Designing a minibinder against a DUF4065 domain-containing protein

The target is a DUF4065 domain-containing protein: MHPSLQIANEIIQRGAAKNPPRYYTPMQLLKLVYLCHGWMLGLYSRPLIQEPVQAWKYGPVIPELYQSLKVYRDAPVPCILPVHQPVEPLDVYESTMVDQVMQMYGERSGIALSQITHAPNTPWSRTFRGDTLGSVIPNELIMDHYQQLYRERTAHAAATS

The binder starts from this sequence: GESYYDFREEDQDREDEKQFRRFFRRAGLSQEEIDKILDELNRSGDYIKLYDYLNKYAEYLRQ

In silico complex, binder last:
Amino acid sequence: MHPSLQIANEIIQRGAAKNPPRYYTPMQLLKLVYLCHGWMLGLYSRPLIQEPVQAWKYGPVIPELYQSLKVYRDAPVPCILPVHQPVEPLDVYESTMVDQVMQMYGERSGIALSQITHAPNTPWSRTFRGDTLGSVIPNELIMDHYQQLYRERTAHAAATS
Amino acid sequence: GESYYDFREEDQDREDEKQFRRFFRRAGLSQEEIDKILDELNRSGDYIKLYDYLNKYAEYLRQ
Repeated sequence: MHPSLQIANEIIQRGAAKNPPRYYTPMQLLKLVYLCHGWMLGLYSRPLIQEPVQAWKYGPVIPELYQSLKVYRDAPVPCILPVHQPVEPLDVYESTMVDQVMQMYGERSGIALSQITHAPNTPWSRTFRGDTLGSVIPNELIMDHYQQLYRERTAHAAATS
Repeated sequence: GESYYDFREEDQDREDEKQFRRFFRRAGLSQEEIDKILDELNRSGDYIKLYDYLNKYAEYLRQ
């Protein structure tokens, strides 16, 4: 497992290396890191990030990551941010997942990513309570959701090939 | 209710709300229409309804 900011830094660095370079807002990074975590759980039954995910009014949030990104408000984040703890390198599965999530979701706006994660029958919608601050979204709900998406996606691909 | 000082959630909600207001404005809604949507969400606490509003203007999600 990794600090969520380490995963955000992977996205920032890989985006900046594109031609043309791609930069992401705090809203995009929060959702992209969540999606990396969700697909790691769904495909490999492994958590990616060490911090809990919470259900906030506008979608799933990793509060520790938000604290690091909030200085940028709604502007694109221009460079990687310091991680104030020792980190381990990503393994090949984790690194490949970052690339795959960036390919699948990286061109979507923060609003579009919020819509995807805000939908009915998502881990967020099954956890969110309007009368409670920041309920933790259990990794089991996230894993079940992305396992189901994987099954649907592979069934659809088989039917169209 | 109880005074719960966690400005992290409120601060992000405020920044996210600005982005949703910008989206609805780009989709052609007036200030009054946008205010009505967000007032309804905030009064009801039923933020899953935001999904319905975004779907209504889905063509503006594809930028």

All structures and outcomes here are computed predictions, unconfirmed by experiment.

1. On changing binder leucine 54 to asparagine, predicted binding drops relative to the starting design, our incumbent. Leu54, in helix 3, rests against target Gln115, and a polar amide probably replaces that hydrophobic surface poorly. The variant cannot be placed reliably, so its own contacts are unknown.

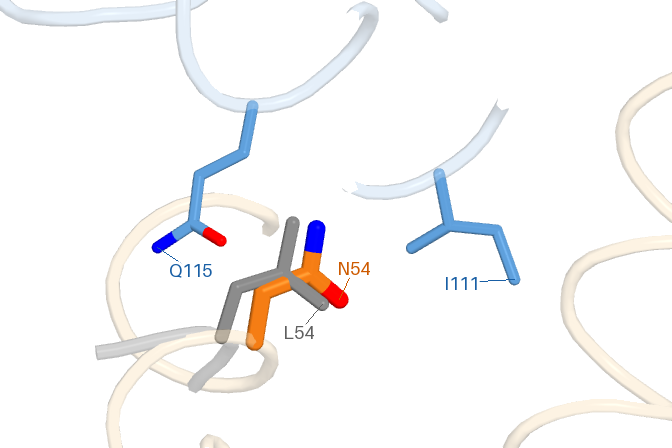
Leucine 54 to asparagine beside target Ile111 and Gln115, with the old side chain gray, the new one orange and target residues blue. The close-ups each come from a single predicted structure, whose polar contacts are dashed; the text goes by what most predictions agree on, which may be fewer bonds.

2. In the variant combining glycine 45 to phenylalanine and tyrosine 47 to glutamate, the modelled interaction is greatly weakened. Binder loop residue Gly45 only grazes the target, whereas Tyr47, in helix 3, lies against target Lys57, Tyr58, Trp124 and Phe128 and hydrogen-bonds to Lys57. A carboxylate seems ill suited to these aromatic neighbours, but no dependable complex emerges and either substitution could be responsible.

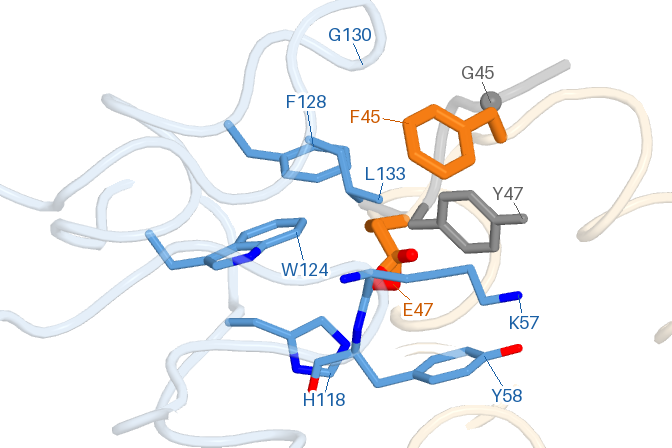
Tyrosine 47 to glutamate and glycine 45 to phenylalanine near target Lys57, Tyr58, Trp124 and Phe128.

3. The phenylalanine 20 to valine variant shows reduced predicted binding. From helix 1, binder Phe20 reaches target Tyr58 and Ile111. Valine is also hydrophobic but may be too short to span them, although its position is uncertain.

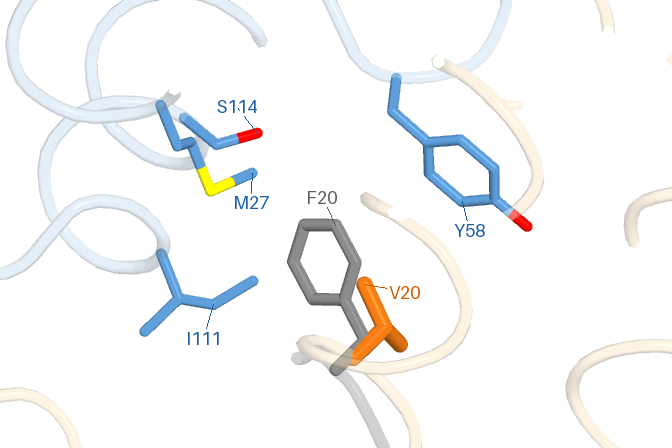
Phenylalanine 20 to valine among target Met27, Tyr58 and Ile111.

4. On changing glutamate 9 to alanine and tyrosine 47 to isoleucine, computed binding falls sharply. Binder Glu9, in helix 1, touches target Trp56 and hydrogen-bonds to the Gly134 backbone. Alanine's side chain cannot make that bond, and isoleucine lacks the broad ring of binder Tyr47. Either loss may contribute, and there is no trustworthy structure to inspect.

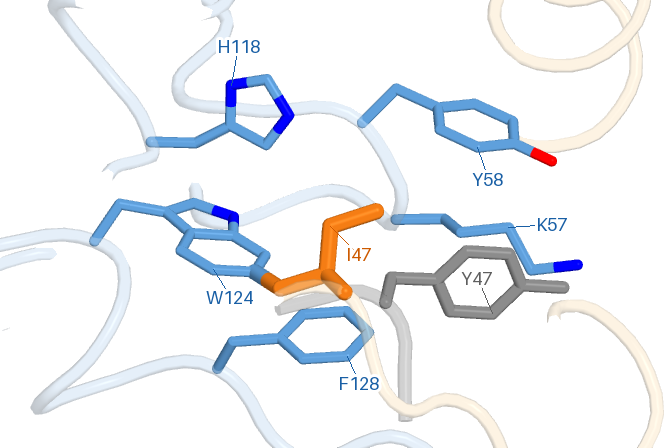
Tyrosine 47 to isoleucine near target Tyr58, His118, Trp124 and Phe128.

5. In the variant pairing arginine 8 to tyrosine with aspartate 11 to isoleucine, the predicted interaction is weakened. In the incumbent's helix 1, Arg8 contacts target Gln67 and Asp11 hydrogen-bonds to target Tyr66. The new arrangement is unresolved, but a more hydrophobic pair may suit these polar groups less well.

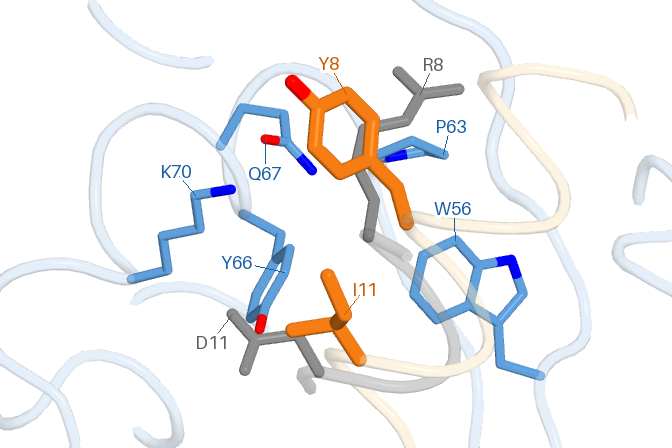
Arginine 8 to tyrosine and aspartate 11 to isoleucine near target Tyr66, Gln67 and Lys70.

6. The glutamate 15 to tyrosine variant shows greatly reduced binding in the model. Binder Glu15, in helix 1, forms a salt bridge with target Arg73 while lying near the like charge of target Asp74. Tyrosine removes both attraction and repulsion. Its bulky ring may fit this charged patch badly, though no reliable geometry is available.

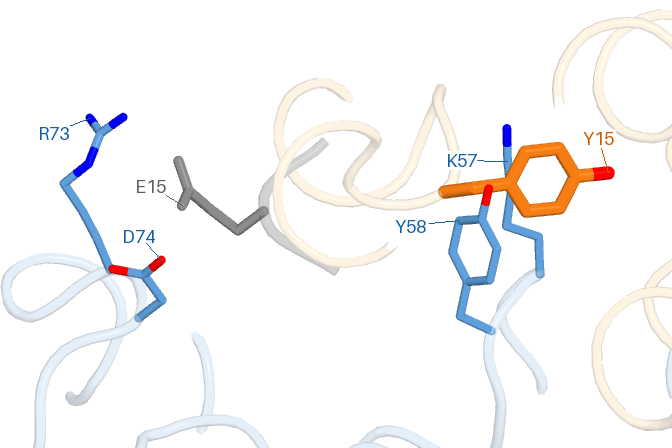
Glutamate 15 to tyrosine, overlaid on the incumbent's pose, beside target Arg73 and Asp74.

7. On changing glutamate 9 to valine, predicted binding holds about steady, and the incumbent stays. Valine keeps the contact with target Trp56 but loses the hydrogen bond to target Gly134. That bond therefore looks dispensable, which points to binder Tyr47 as the likelier source of the loss in variant 4.

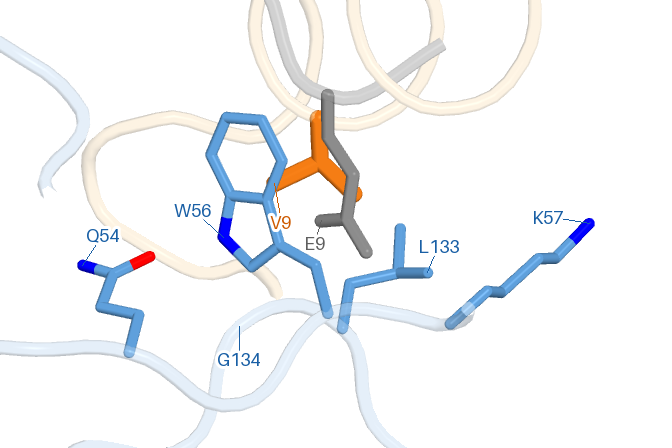
Glutamate 9 to valine beside target Trp56, Leu133 and Gly134.

8. In the asparagine 55 to glutamate variant, the computed interaction is weakened. Binder Asn55, in helix 3, hydrogen-bonds to target Gln115. Glutamate is longer and its carboxylate cannot donate a hydrogen bond, so it may spoil the pairing, though its contacts remain undetermined.

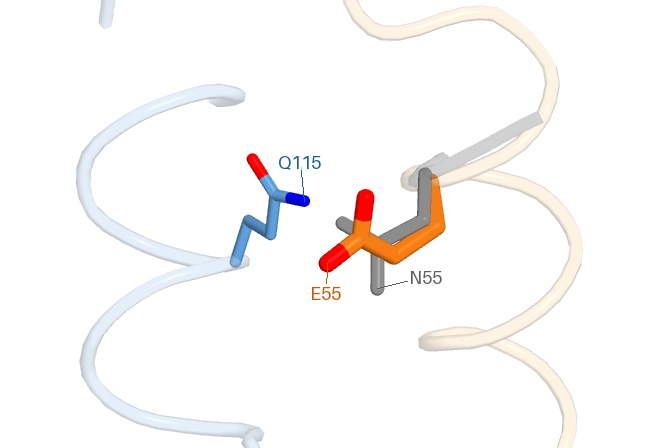
Asparagine 55 to glutamate beside target Gln115.

9. The phenylalanine 20 to leucine variant shows reduced predicted binding, without a well-defined complex. Since both valine and leucine fall short, the surface formed by target Tyr58 and Ile111 appears to favor the reach and flat face of an aromatic ring.

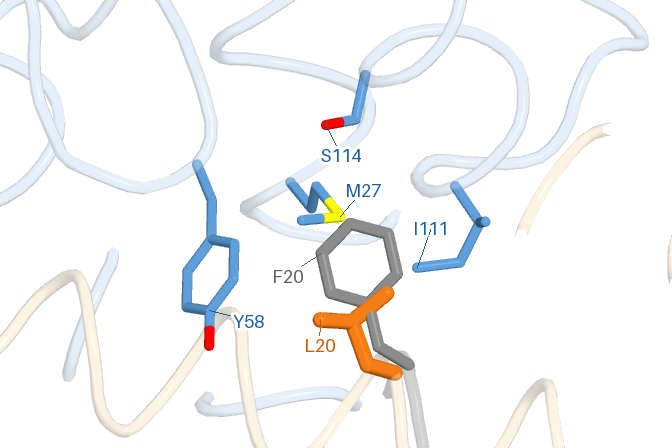
Phenylalanine 20 to leucine among target Met27, Tyr58 and Ile111.

10. On changing aspartate 13 to serine and leucine 54 to lysine, modelled binding drops steeply. Binder Asp13, in helix 1, lies against target Lys57 and Tyr58, while Leu54 meets target Gln115. Variant 1 makes the loss of leucine a plausible cause, but the substitutions are not separated here and the binder's placement is unclear.

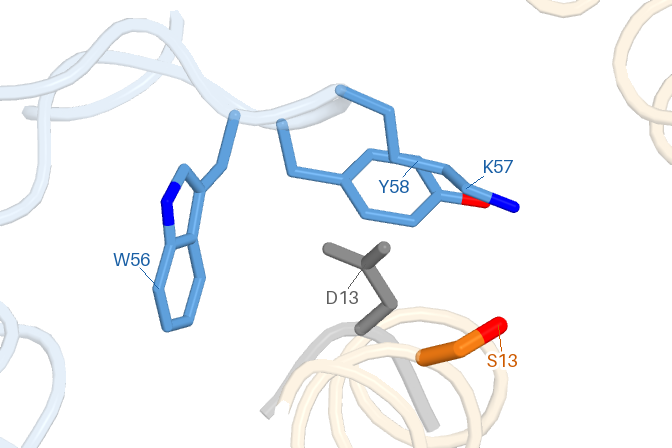
Aspartate 13 to serine, overlaid on the incumbent's pose, near target Trp56, Lys57 and Tyr58.

11. In the aspartate 13 to alanine variant, the predicted interaction is strengthened, making this the new incumbent. Alanine keeps the contact with target Tyr58 but not Lys57. Elsewhere, binder Glu9 gains a hydrogen bond to the target's Lys57 backbone and binder Phe20 reaches target Met27, while binder Tyr47 loses its hydrogen bond to Lys57. A small, uncharged side chain may let helix 1 settle more comfortably.

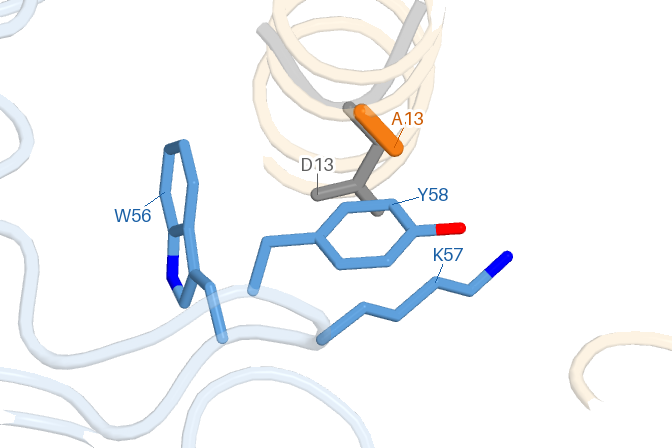
Aspartate 13 to alanine near target Trp56, Lys57 and Tyr58.

12. The aspartate 16 to lysine variant shows much weaker predicted binding than the new incumbent. Binder Asp16, in helix 1, sits against target Met27 and Tyr58. Lysine reverses the charge and adds length, and without a credible structure either could explain the result.

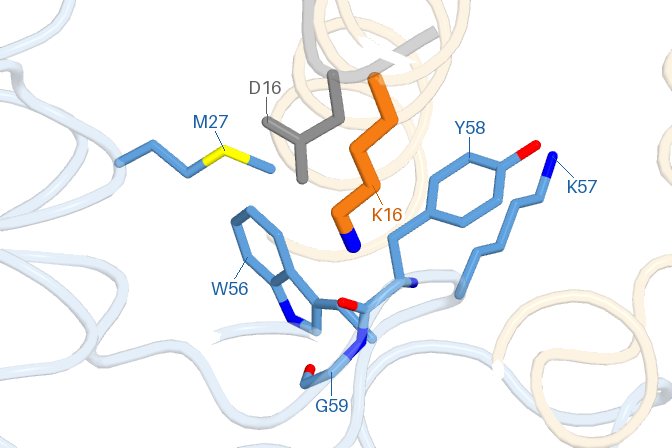
Aspartate 16 to lysine, overlaid on the incumbent's pose, near target Met27, Lys57 and Tyr58.

13. On changing leucine 61 to glutamate, computed binding falls sharply. Binder Leu61, at the end of helix 3, covers target Ile111, Ala112 and Gln115. The glutamate cannot be located with confidence, but burying a charge on this largely nonpolar patch would probably be costly.

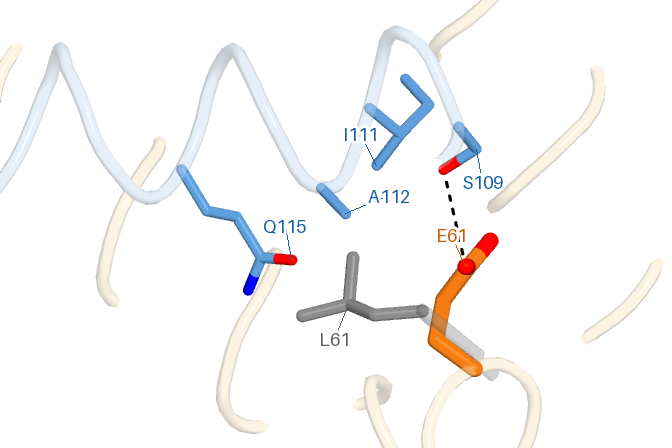
Leucine 61 to glutamate near target Ile111, Ala112 and Gln115.

14. In the variant combining arginine 8 to aspartate and isoleucine 48 to glutamate, the modelled interaction is strengthened, and both substitutions join Ala13 in the incumbent. Where binder Arg8 touches target Trp56 and Gln67, Asp8 contacts Trp56 and Tyr66, hydrogen-bonds to Gln67 and forms a salt bridge with target Lys70. In helix 3, Glu48 keeps isoleucine's contact with target Trp124 and adds Pro120. Among other shifts, binder Asp11 gains a salt bridge with target Arg73, and binder Leu61 leaves target Gln115. Better charge matching is a plausible explanation, but neither substitution can be credited alone.

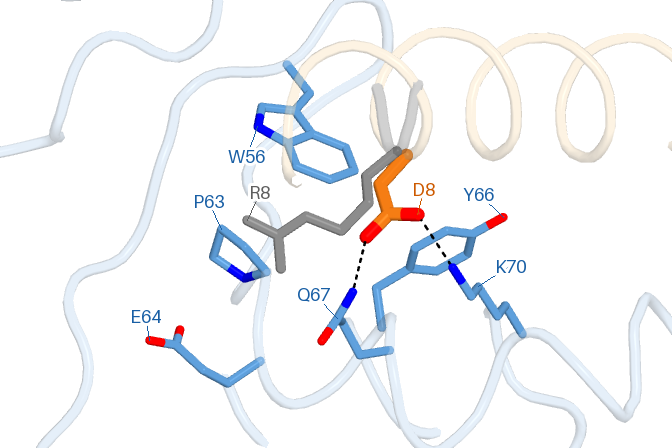
Arginine 8 to aspartate near target Trp56, Tyr66, Gln67 and Lys70.

15. The variant with glutamine 12 to leucine and tyrosine 51 to phenylalanine shows essentially unchanged predicted binding and is not carried forward. In helix 1, Leu12 retains the contacts with target Trp56 and Tyr66 and adds Leu30 and Val61, but its backbone no longer hydrogen-bonds to Tyr66. In helix 3, Phe51 meets target Gln115, Ala119 and Pro120 just as tyrosine does. Gains and losses may simply cancel.

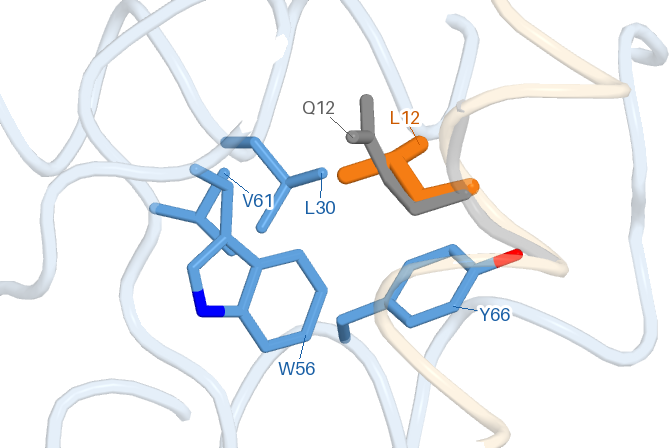
Glutamine 12 to leucine among target Leu30, Trp56, Val61 and Tyr66.

16. On changing arginine 62 to aspartate, predicted binding rises, and the variant becomes the incumbent. Binder Arg62, in the loop after helix 3, has no consistent partner. Asp62 lies against target Arg108, forms a salt bridge with it and hydrogen-bonds to the target's Ser109 backbone. These gains apparently outweigh the loss of the salt bridge between binder Glu15 and target Arg73.

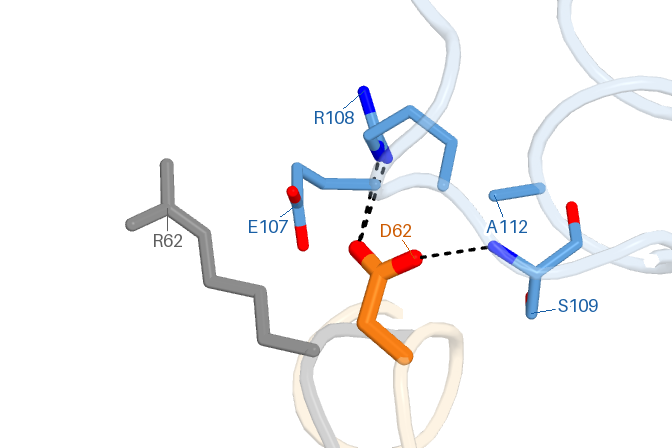
Arginine 62 to aspartate beside target Arg108 and Ser109.

17. In the alanine 13 to leucine variant, the computed interaction is greatly weakened, so alanine stays. Both side chains touch target Lys57 and Tyr58. Binder Glu15 regains its salt bridge with target Arg73, and binder Glu9 loses its bond to target Gly134. These shifts do not explain so large a drop, though crowding by leucine is a possibility.

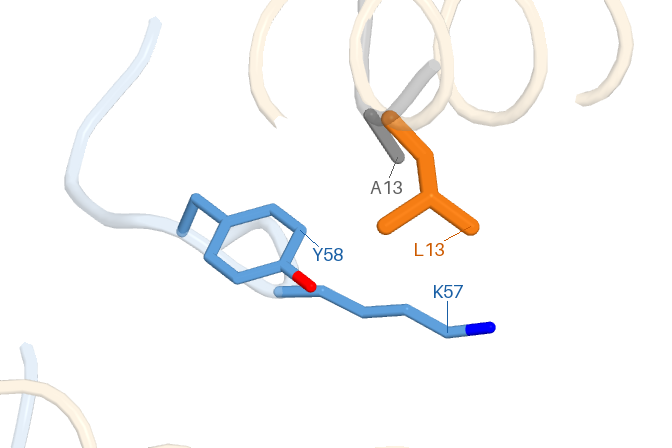
Alanine 13 to leucine beside target Lys57 and Tyr58.

The best design overall carries arginine 8 to aspartate, aspartate 13 to alanine, isoleucine 48 to glutamate and arginine 62 to aspartate. It is predicted to bind far better than the start, and its sequence is: GESYYDFDEEDQAREDEKQFRRFFRRAGLSQEEIDKILDELNRSGDYEKLYDYLNKYAEYLDQ

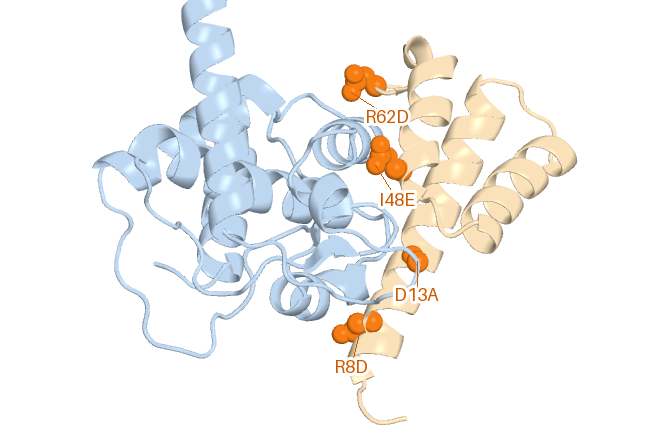
The final complex, with the target pale blue, the binder pale orange and side chains that differ from the start as orange spheres.

The predictions favor a binder with an aromatic and hydrophobic centre: Phe20 against target Tyr58 and Ile111, Leu54 against target Ile111 and Gln115, and Leu61 over target Ile111 and Ala112. Binder Tyr47 probably belongs here too, although it is only ever replaced alongside another residue. Beside target Tyr58, they favor a small alanine at binder position 13 and aspartate over lysine at 16. They also favor keeping binder Glu15 near target Arg73, and binder Asn55 as a hydrogen-bond partner for target Gln115.

Around this centre, the predictions favor acidic side chains facing the target's basic ones: Asp62 at target Arg108 and, less certainly, Asp8 at target Lys70 and Asp11 at target Arg73. Binder positions 9, 12, 48 and 51 appear to allow some variation. The changes to avoid are a smaller aliphatic residue at 20, loss of the ring at 47, a polar residue at 54, glutamate at 55 or 61, and bulkier side chains at 13, 15 or 16.